# Mutating a minibinder against a DUF4268 domain-containing protein

The target is a DUF4268 domain-containing protein from Bacteroidota.

Target sequence: MYSKTEAAQLRQAFWTAFGQYMQPVPNAEGLPTNWVNYKTGLKHVYFRLHADTRRATVSIDITHADAGLRELFFEQFRELCTMLEETTGETWIWEADSADEYGKPISRIYQELTPVNMFSREDWPRLISFFKPRIVALDEFWSTAQYAFDELR

Starting binder: MIPITVALQLLYRLIRHFKRSVQGYPPEVREKLIRRLIKVYREIVSELEGQDEVSPEEFEKLMERIARAAREAKEILEEAAEHHHH

Folding the sequences together gives this model.
């Protein structure tokens, strides 16, 4: 059991450690990038890394407030499903109707690691081994796939 | 017969091959090639909607469409690069 202060410090320590670990890793264009706060270049489309006491996820989040726009972007990603699977080497879970941590509607395409607890330092190698290859593969995917979204800017 | 998922995997591997072949080019050149290849890929995905498989002969034609788009894009880019004659 962790106090709220201890939990906040461990969360910050984990993401700091992950960010430092990833610093020398170039993106698909050979350039430095912020792997912890990945920027897709599209509004309302995010690649997110998440972990808590029970699980971790790597996700593509589509956060348009308008449900029609969320559906349009989700279907565009669906068209690219084989690219995503080939680049990452795994299948992903597709949730057209999901919610963020505040209950706001989003669409989400994700991979999950469970059970894992980010507030247990002995789980940190498992978290890093889960996050690193997947966010790097998402970037590789995006280096080609982003151009399929040119008409949806 | 080739399952659609396998066909699309192989077509994407072909796209990645052509993408790697232009890694030494300026970013603008690489982007134009990639845009052309993704356009053809998206057309193929749309045409195959609702199908579970393609014949080997049909698959060869899909591969040739990708390869032709790559050759045409490279020819256009090489011609543009030559406009700086000395």
């Amino acid at each position: 059991m962790y106090s709220k202060t201890e939990a906040a410090q461990l969360r910050q320590a984990f993401w700091t450690a992950f960010g430092q670990y990833m610093q020398p890793v170039p993106n698909a264009e050979g350039l430095p990038t912020n792997w912890v706060n990945y920027k897709t270049g599209l509004k309302h489309v995010y690649f997110r890394l998440h972990a808590d006491t029970r699980r971790a996820t790597v996700s593509i989040d589509i956060t348009h407030a308008d449900a029609g726009l969320r559906e349009l972007f989700f279907e565009q990603f669906r068209e690219l499903c084989t690219m995503l699977e080939e680049t990452t080497g795994e299948t992903w879970i597709w949730e057209a109707d999901s919610a963020d941590e505040y209950g706001k509607p989003i669409s989400r395409i994700y991979q999950e690691l469970t059970p894992v607890n980010m507030f247990s330092r002995e789980d940190w190698p498992r978290l890093i081994s889960f996050f690193k290859p997947r966010i790097v593969a998402l970037d590789e995917f995006w280096s080609t796939a982003q151009y399929a979204f040119d008409e949806l800017r | 017969m080739i399952p659609i998922t396998v066909a699309l995997q192989l077509l994407y591997r072909l796209i990645r091959h052509f993408k790697r072949s232009v890694q030494g080019y300026p970013p603008e050149v690489r982007e134009k090639l990639i845009r052309r290849l993704i356009k053809v890929y998206r057309e193929i995905v749309s045409e195959l909607e609702g199908q579970d498989e393609v014949s080997p002969e049909e698959f060869e034609k899909l591969m040739e469409r990708i390869a032709r788009a790559a050759r045409e894009a490279k020819e256009i880019l090489e011609e543009a690069a030559e406009h700086h004659h000395h």

All structures and outcomes here come from computational prediction, and none has been tested experimentally.

## Isoleucine in place of Arg30

This mutation in the binder's second helix leaves predicted binding about the same. Arg30 forms a salt bridge with Glu29 in a target loop, whereas isoleucine finds no lasting partner. The bridge seems to contribute little, and the starting design remains the incumbent, the best so far.

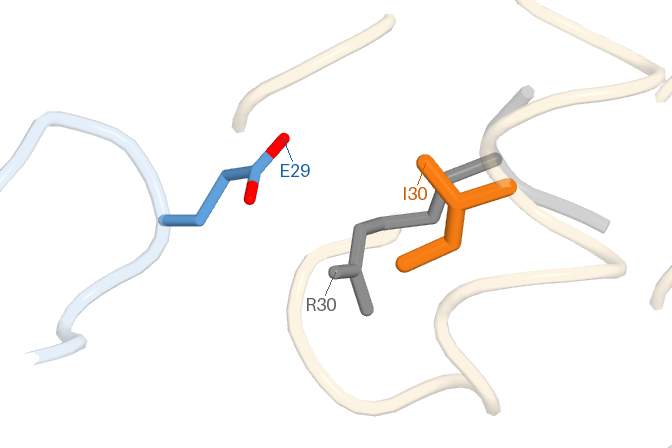
Isoleucine in place of Arg30 near target Glu29, with the old side chain gray, the new one orange and target residues blue. These views use one predicted model apiece and draw its polar contacts as dashes; the description keeps to bonds found in a majority of the models.

## Arginine in place of Glu49

With this mutation in a binder loop, the design is predicted to bind more tightly. Glu49 has no stable contact with the target, but arginine forms a salt bridge with the target's Glu79. Reversing the charge probably turns an unhelpful acid into a partner for an acidic surface. This design becomes the incumbent.

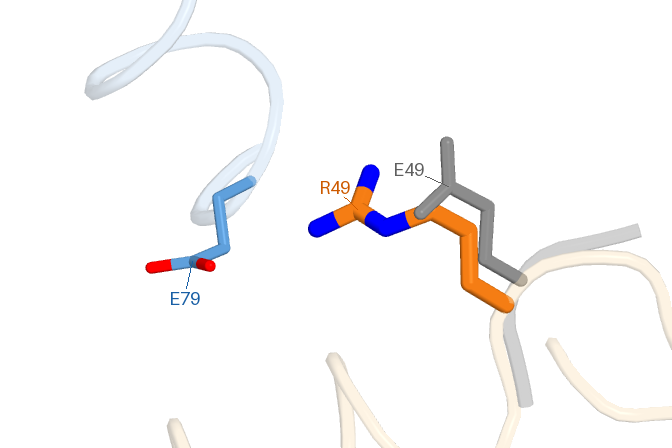
Arginine in place of Glu49, with target Glu79.

## Phenylalanine in place of Arg35

The design is predicted to bind more weakly. Arg35, in the binder's second helix, lies against the target's Tyr147 and forms a salt bridge with its Asp150. Phenylalanine touches both but cannot pair with the acid, which probably explains the loss. Arg35 stays.

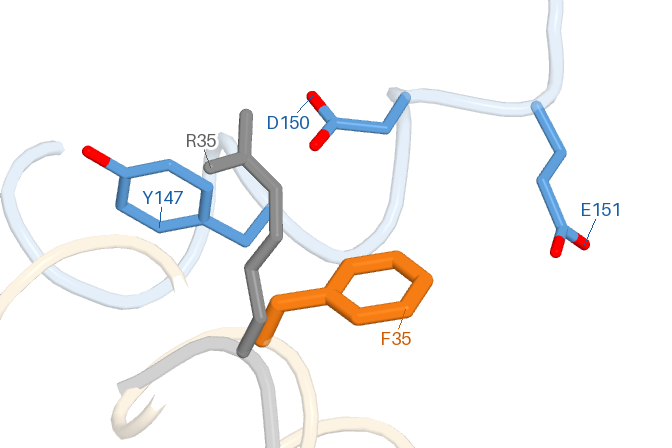
Phenylalanine in place of Arg35, with target Tyr147, Asp150 and Glu151.

## Lysine in place of Arg30

Predicted binding hardly moves. Lysine preserves the salt bridge to the target's Glu29, but isoleucine does about as well without it, so this binder position looks tolerant. The incumbent stands.

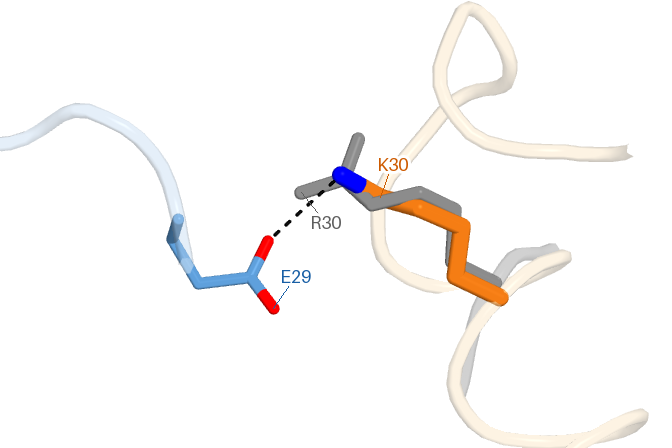
Lysine in place of Arg30, with target Glu29.

## Lysine in place of Tyr41

This design is predicted to bind far more weakly and is dropped. Tyr41, in the binder's second helix, rests on the target's Met83. With lysine, the binder cannot be placed reliably. A flexible, charged side chain is probably a poor substitute for a ring against nonpolar methionine.

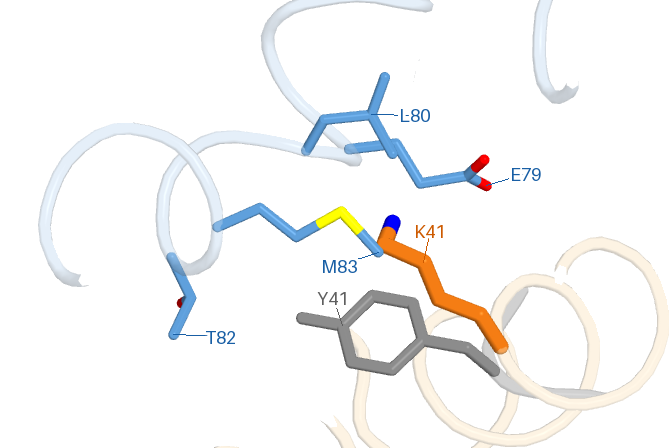
Lysine in place of Tyr41, laid onto the earlier pose, with target Glu79, Leu80, Thr82 and Met83.

## Leucine in place of Tyr41

Here the binder is predicted to bind much more weakly. Leucine only grazes the target's Met83, and the binder's Ile38 loses contact with that methionine too. Being nonpolar is apparently insufficient: the position seems to need the reach and broad face of a ring. Tyr41 stays.

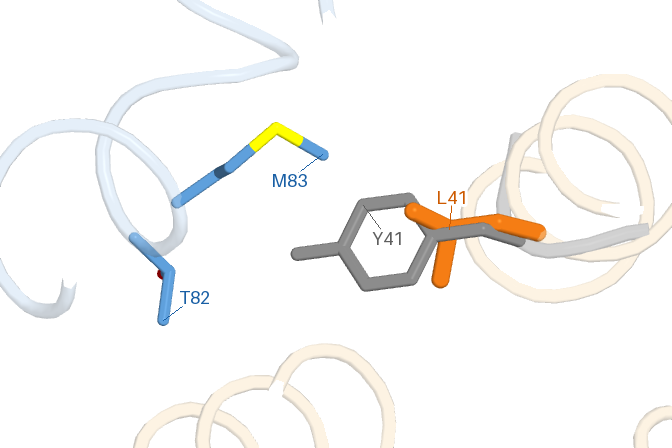
Leucine in place of Tyr41, with target Thr82 and Met83.

## Aspartate in place of Tyr12 and arginine in place of Tyr41

The pair is predicted to bind far more weakly and is discarded. Tyr12, in the binder's first helix, touches the target's Met83 and Glu86 and hydrogen-bonds to its Thr87. With both tyrosines replaced, no trustworthy binding arrangement emerges. Each mutation puts a charge where a ring covered Met83, but their effects cannot be separated.

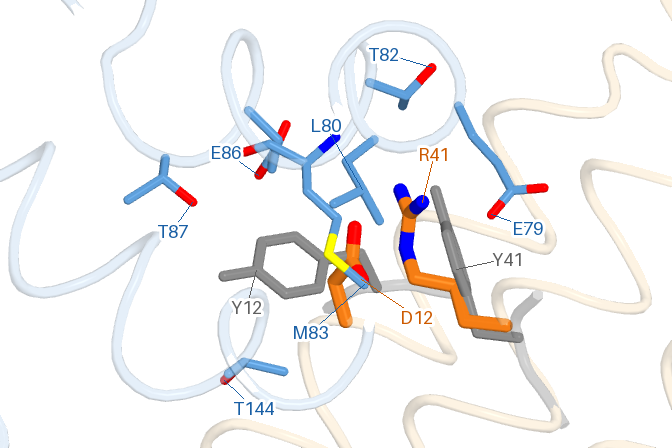
Aspartate in place of Tyr12 and arginine in place of Tyr41, laid onto the earlier pose, with target Glu79, Leu80, Thr82, Met83, Glu86, Thr87 and Thr144.

## Glycine in place of Ile38

Far weaker binding is predicted, so Ile38 is retained. From the binder's second helix, it nestles among the target's Met83, Tyr147 and Ala148. Glycine leaves the binder's placement uncertain, probably because it removes that nonpolar contact, and it may also loosen the helix.

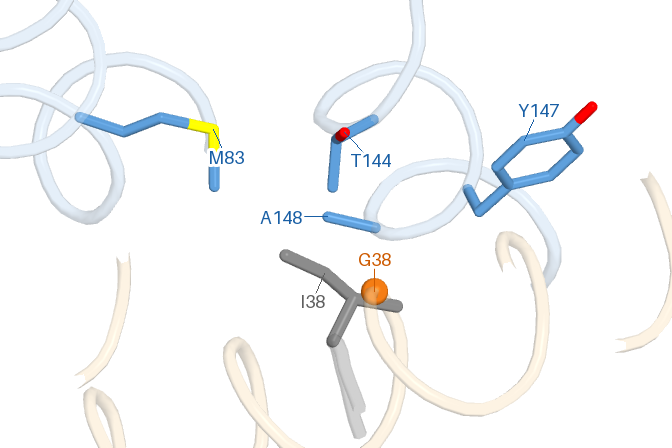
Glycine in place of Ile38, with target Met83, Thr144, Tyr147 and Ala148.

## Leucine in place of Thr5 and phenylalanine in place of Glu31

Together these mutations are predicted to make the design bind much more weakly. In the incumbent, first-helix Thr5 brushes the target's Thr82, and second-helix Glu31 lies against the target's Tyr147. The mutant docks differently: Leu5 has no consistent partner, while Phe31 meets the target's Gln76, Glu79, Leu80 and Ala148. The new ring may favor a competing arrangement, though neither mutation is tested alone. Both are dropped.

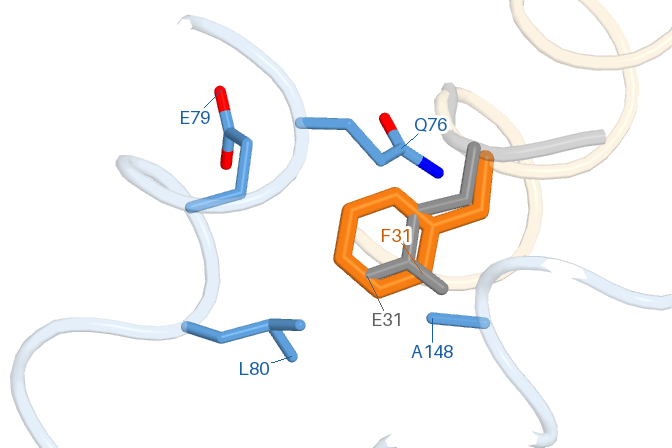
Phenylalanine in place of Glu31, with the old binder laid onto the new pose and target Gln76, Glu79, Leu80 and Ala148.

## Arginine in place of Gln9

This first-helix mutation is predicted to bind about as tightly as the incumbent, which stays. The binder's Gln9 touches the target's Thr82, whereas arginine forms salt bridges with the target's Glu85 and Glu86. The contacts do not explain why these bring no gain.

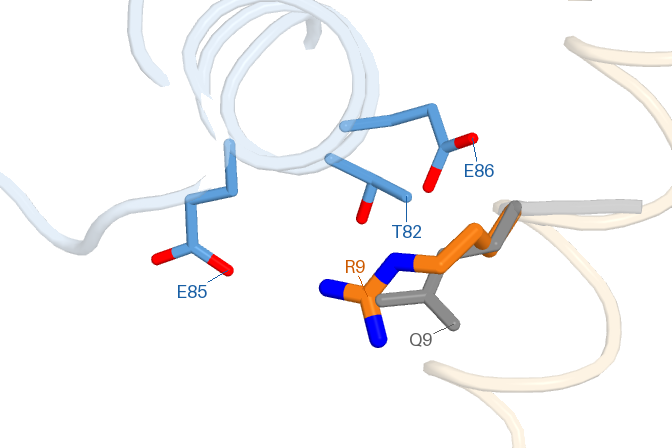
Arginine in place of Gln9, with target Thr82, Glu85 and Glu86.

## Leucine in place of Arg42

The design is predicted to bind more tightly and becomes the incumbent. Arg42, in the binder's second helix, hydrogen-bonds to the target's Gln76, forms salt bridges with its Glu79 and Glu151, and touches its Ala148. Leucine keeps only the Ala148 contact. A compact nonpolar side chain may fit better here and cost less to strip of water, while the binder's Arg49 still pairs with Glu79.

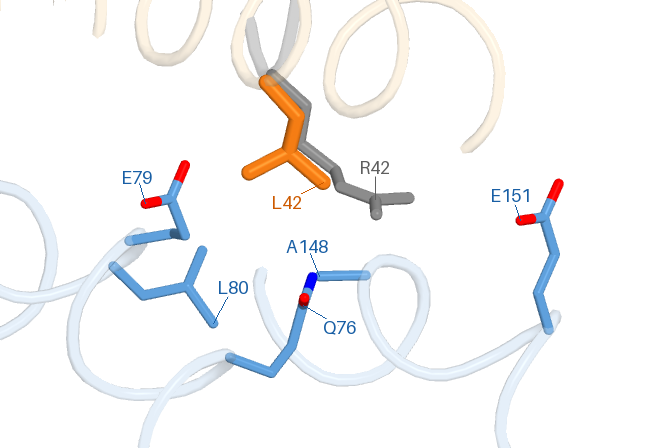
Leucine in place of Arg42, with target Gln76, Glu79, Leu80, Ala148 and Glu151.

## Tyrosine in place of Leu42

The prediction is that this design binds far more weakly. Tyrosine hydrogen-bonds to the target's Gln76 and lies against that residue and Glu79, but gives up leucine's contact with Ala148. The rigid ring may be too bulky to settle beside the alanine. The binder keeps Leu42.

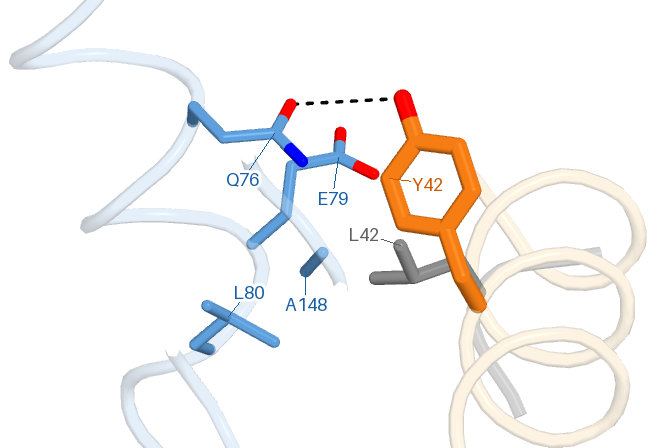
Tyrosine in place of Leu42, with target Gln76, Glu79, Leu80 and Ala148.

## Tryptophan in place of Tyr12 and aspartate in place of Glu31

This pair is predicted to bind much more weakly and is set aside. Tryptophan preserves tyrosine's contacts and also reaches the target's Thr144, while Asp31 adds a hydrogen bond to the target's Tyr147. However, the binder's Gln9 no longer rests on target Thr82, nor its Arg13 on target Glu86. The larger ring may push the first helix away, although aspartate could share the blame.

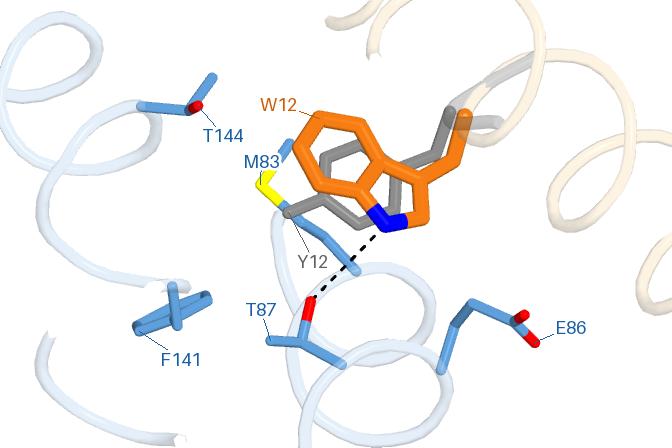
Tryptophan in place of Tyr12, with target Met83, Glu86, Thr87, Phe141 and Thr144.

## Arginine in place of Pro27

Predicted binding is essentially unchanged, and the incumbent stays. Neither residue at this position in the binder's second helix holds a contact with the target. The binder's Glu31 gains a hydrogen bond to the target's Tyr147, without evident benefit.

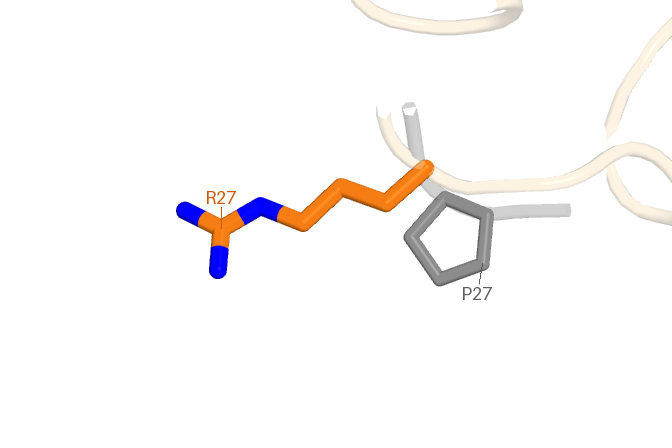
Arginine in place of Pro27, with no target residue near enough to draw.

## Isoleucine in place of Arg13 and alanine in place of Lys19

With both first-helix mutations, the design is predicted to bind more weakly. Isoleucine still touches the target's Glu86 but loses arginine's salt bridge, and alanine loses lysine's hydrogen bonds to the target's Ser143 and Thr144. A new hydrogen bond from the binder's Tyr12 to Thr144 apparently fails to compensate. Either loss could be responsible, and neither mutation is kept.

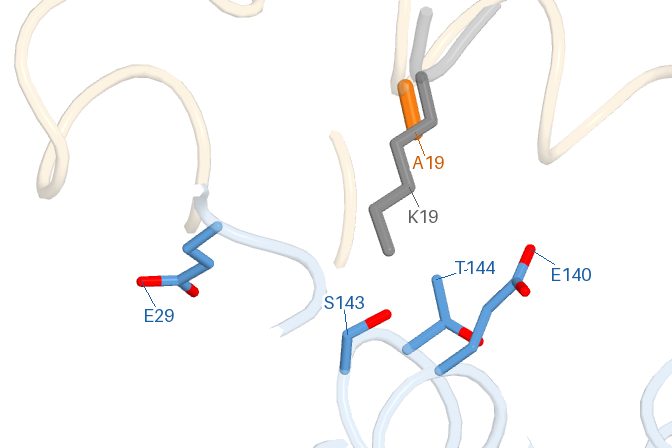
Alanine in place of Lys19, with target Glu29, Glu140, Ser143 and Thr144.

## Glutamine in place of Glu31

This design is predicted to bind about as well as the incumbent and is not adopted. Glutamine lies against the target's Tyr147 just as glutamate does, suggesting that this binder contact does not depend on charge.

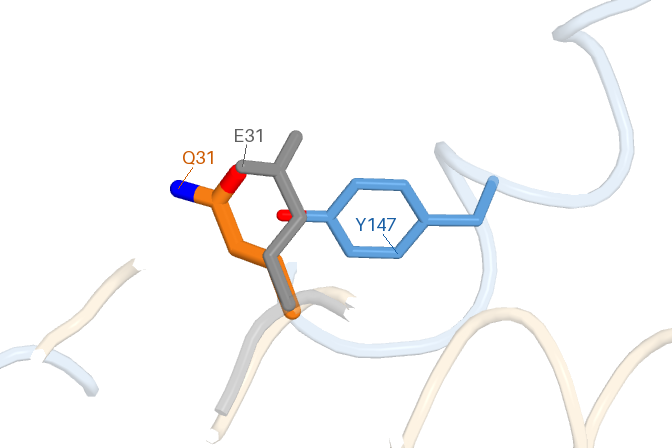
Glutamine in place of Glu31, with target Tyr147.

## Valine in place of Tyr12 and glutamine in place of Glu31

The combination is predicted to bind more tightly and becomes the incumbent. Valine gives up the hydrogen bond to the target's Thr87, keeps contact with its Met83 and Glu86, and adds its Thr82. Gln31 still touches the target's Tyr147. Since glutamine alone makes little difference, valine probably supplies the gain, perhaps by letting the binder's first helix sit more snugly.

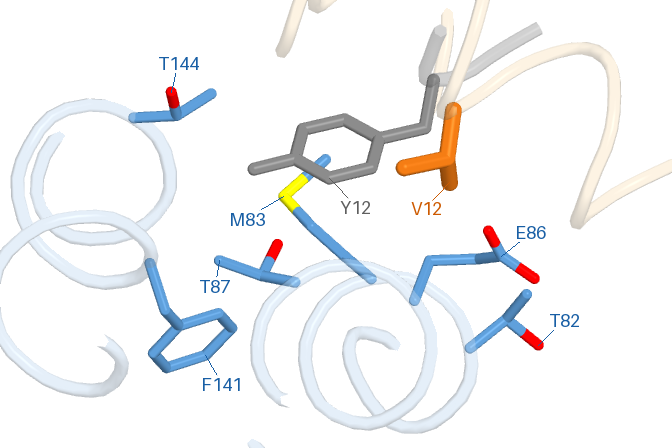
Valine in place of Tyr12, with target Thr82, Met83, Glu86, Thr87, Phe141 and Thr144.

## Tryptophan in place of Arg16 and glutamine in place of Leu42

These mutations yield a design predicted to bind far more weakly, and both are dropped. In the incumbent, first-helix Arg16 forms a salt bridge with the target's Glu140, and Leu42 covers the target's Ala148. The mutant sits differently, with Trp16 against the target's Met83 and Glu86 and hydrogen-bonded to its Thr87, while Gln42 only skims its Tyr147. Either the lost bridge or the lost nonpolar contact could underlie the shift.

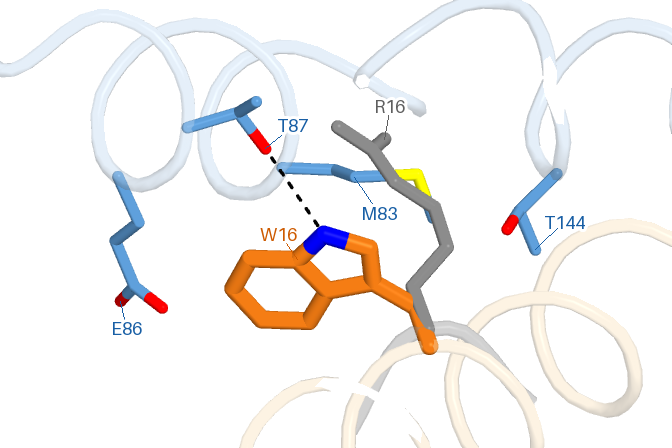
Tryptophan in place of Arg16, with the old binder laid onto the new pose and target Met83, Glu86, Thr87 and Thr144.

## The resulting design

The best design carries valine in place of Tyr12, glutamine in place of Glu31, leucine in place of Arg42 and arginine in place of Glu49. It is predicted to bind far more tightly than the starting binder, with a confidently modelled interface.

Final binder: MIPITVALQLLVRLIRHFKRSVQGYPPEVRQKLIRRLIKVYLEIVSELRGQDEVSPEEFEKLMERIARAAREAKEILEEAAEHHHH

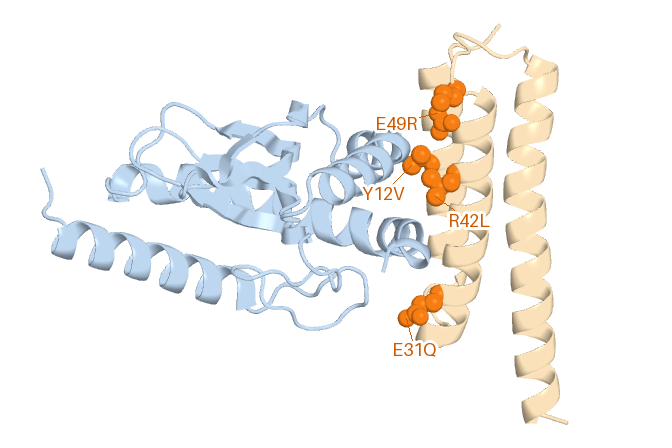
The whole final complex, with the target pale blue, the binder pale orange and side chains that differ from the start as orange spheres.

## What this target wants from a binder

The predictions favor a closely fitted nonpolar center over the target's Met83, Tyr147 and Ala148. On the binder, that means a branched nonpolar residue such as isoleucine at 38, tyrosine's ring at 41, compact leucine at 42 and probably small valine at 12.

Around that center, they favor positive charge facing the target's acids: binder Arg35 to Asp150 and Arg49 to Glu79. Binder Arg13, Arg16 and Lys19, which reach the target's Glu86, Glu140 and Ser143/Thr144 respectively, also look worth keeping, though they are changed only in paired mutations. Binder positions 9, 27 and 30 tolerate the substitutions tried, and 31 accepts glutamate or glutamine.

The predictions argue against glycine at binder position 38, lysine or leucine at 41, tyrosine at 42 and phenylalanine at 35. New bulky rings at 12, 16 and 31 and aspartate at 12 are suspect, on the weaker evidence of paired mutations. Extra polar contacts do not guarantee tighter predicted binding, and at the center a good fit appears to matter more.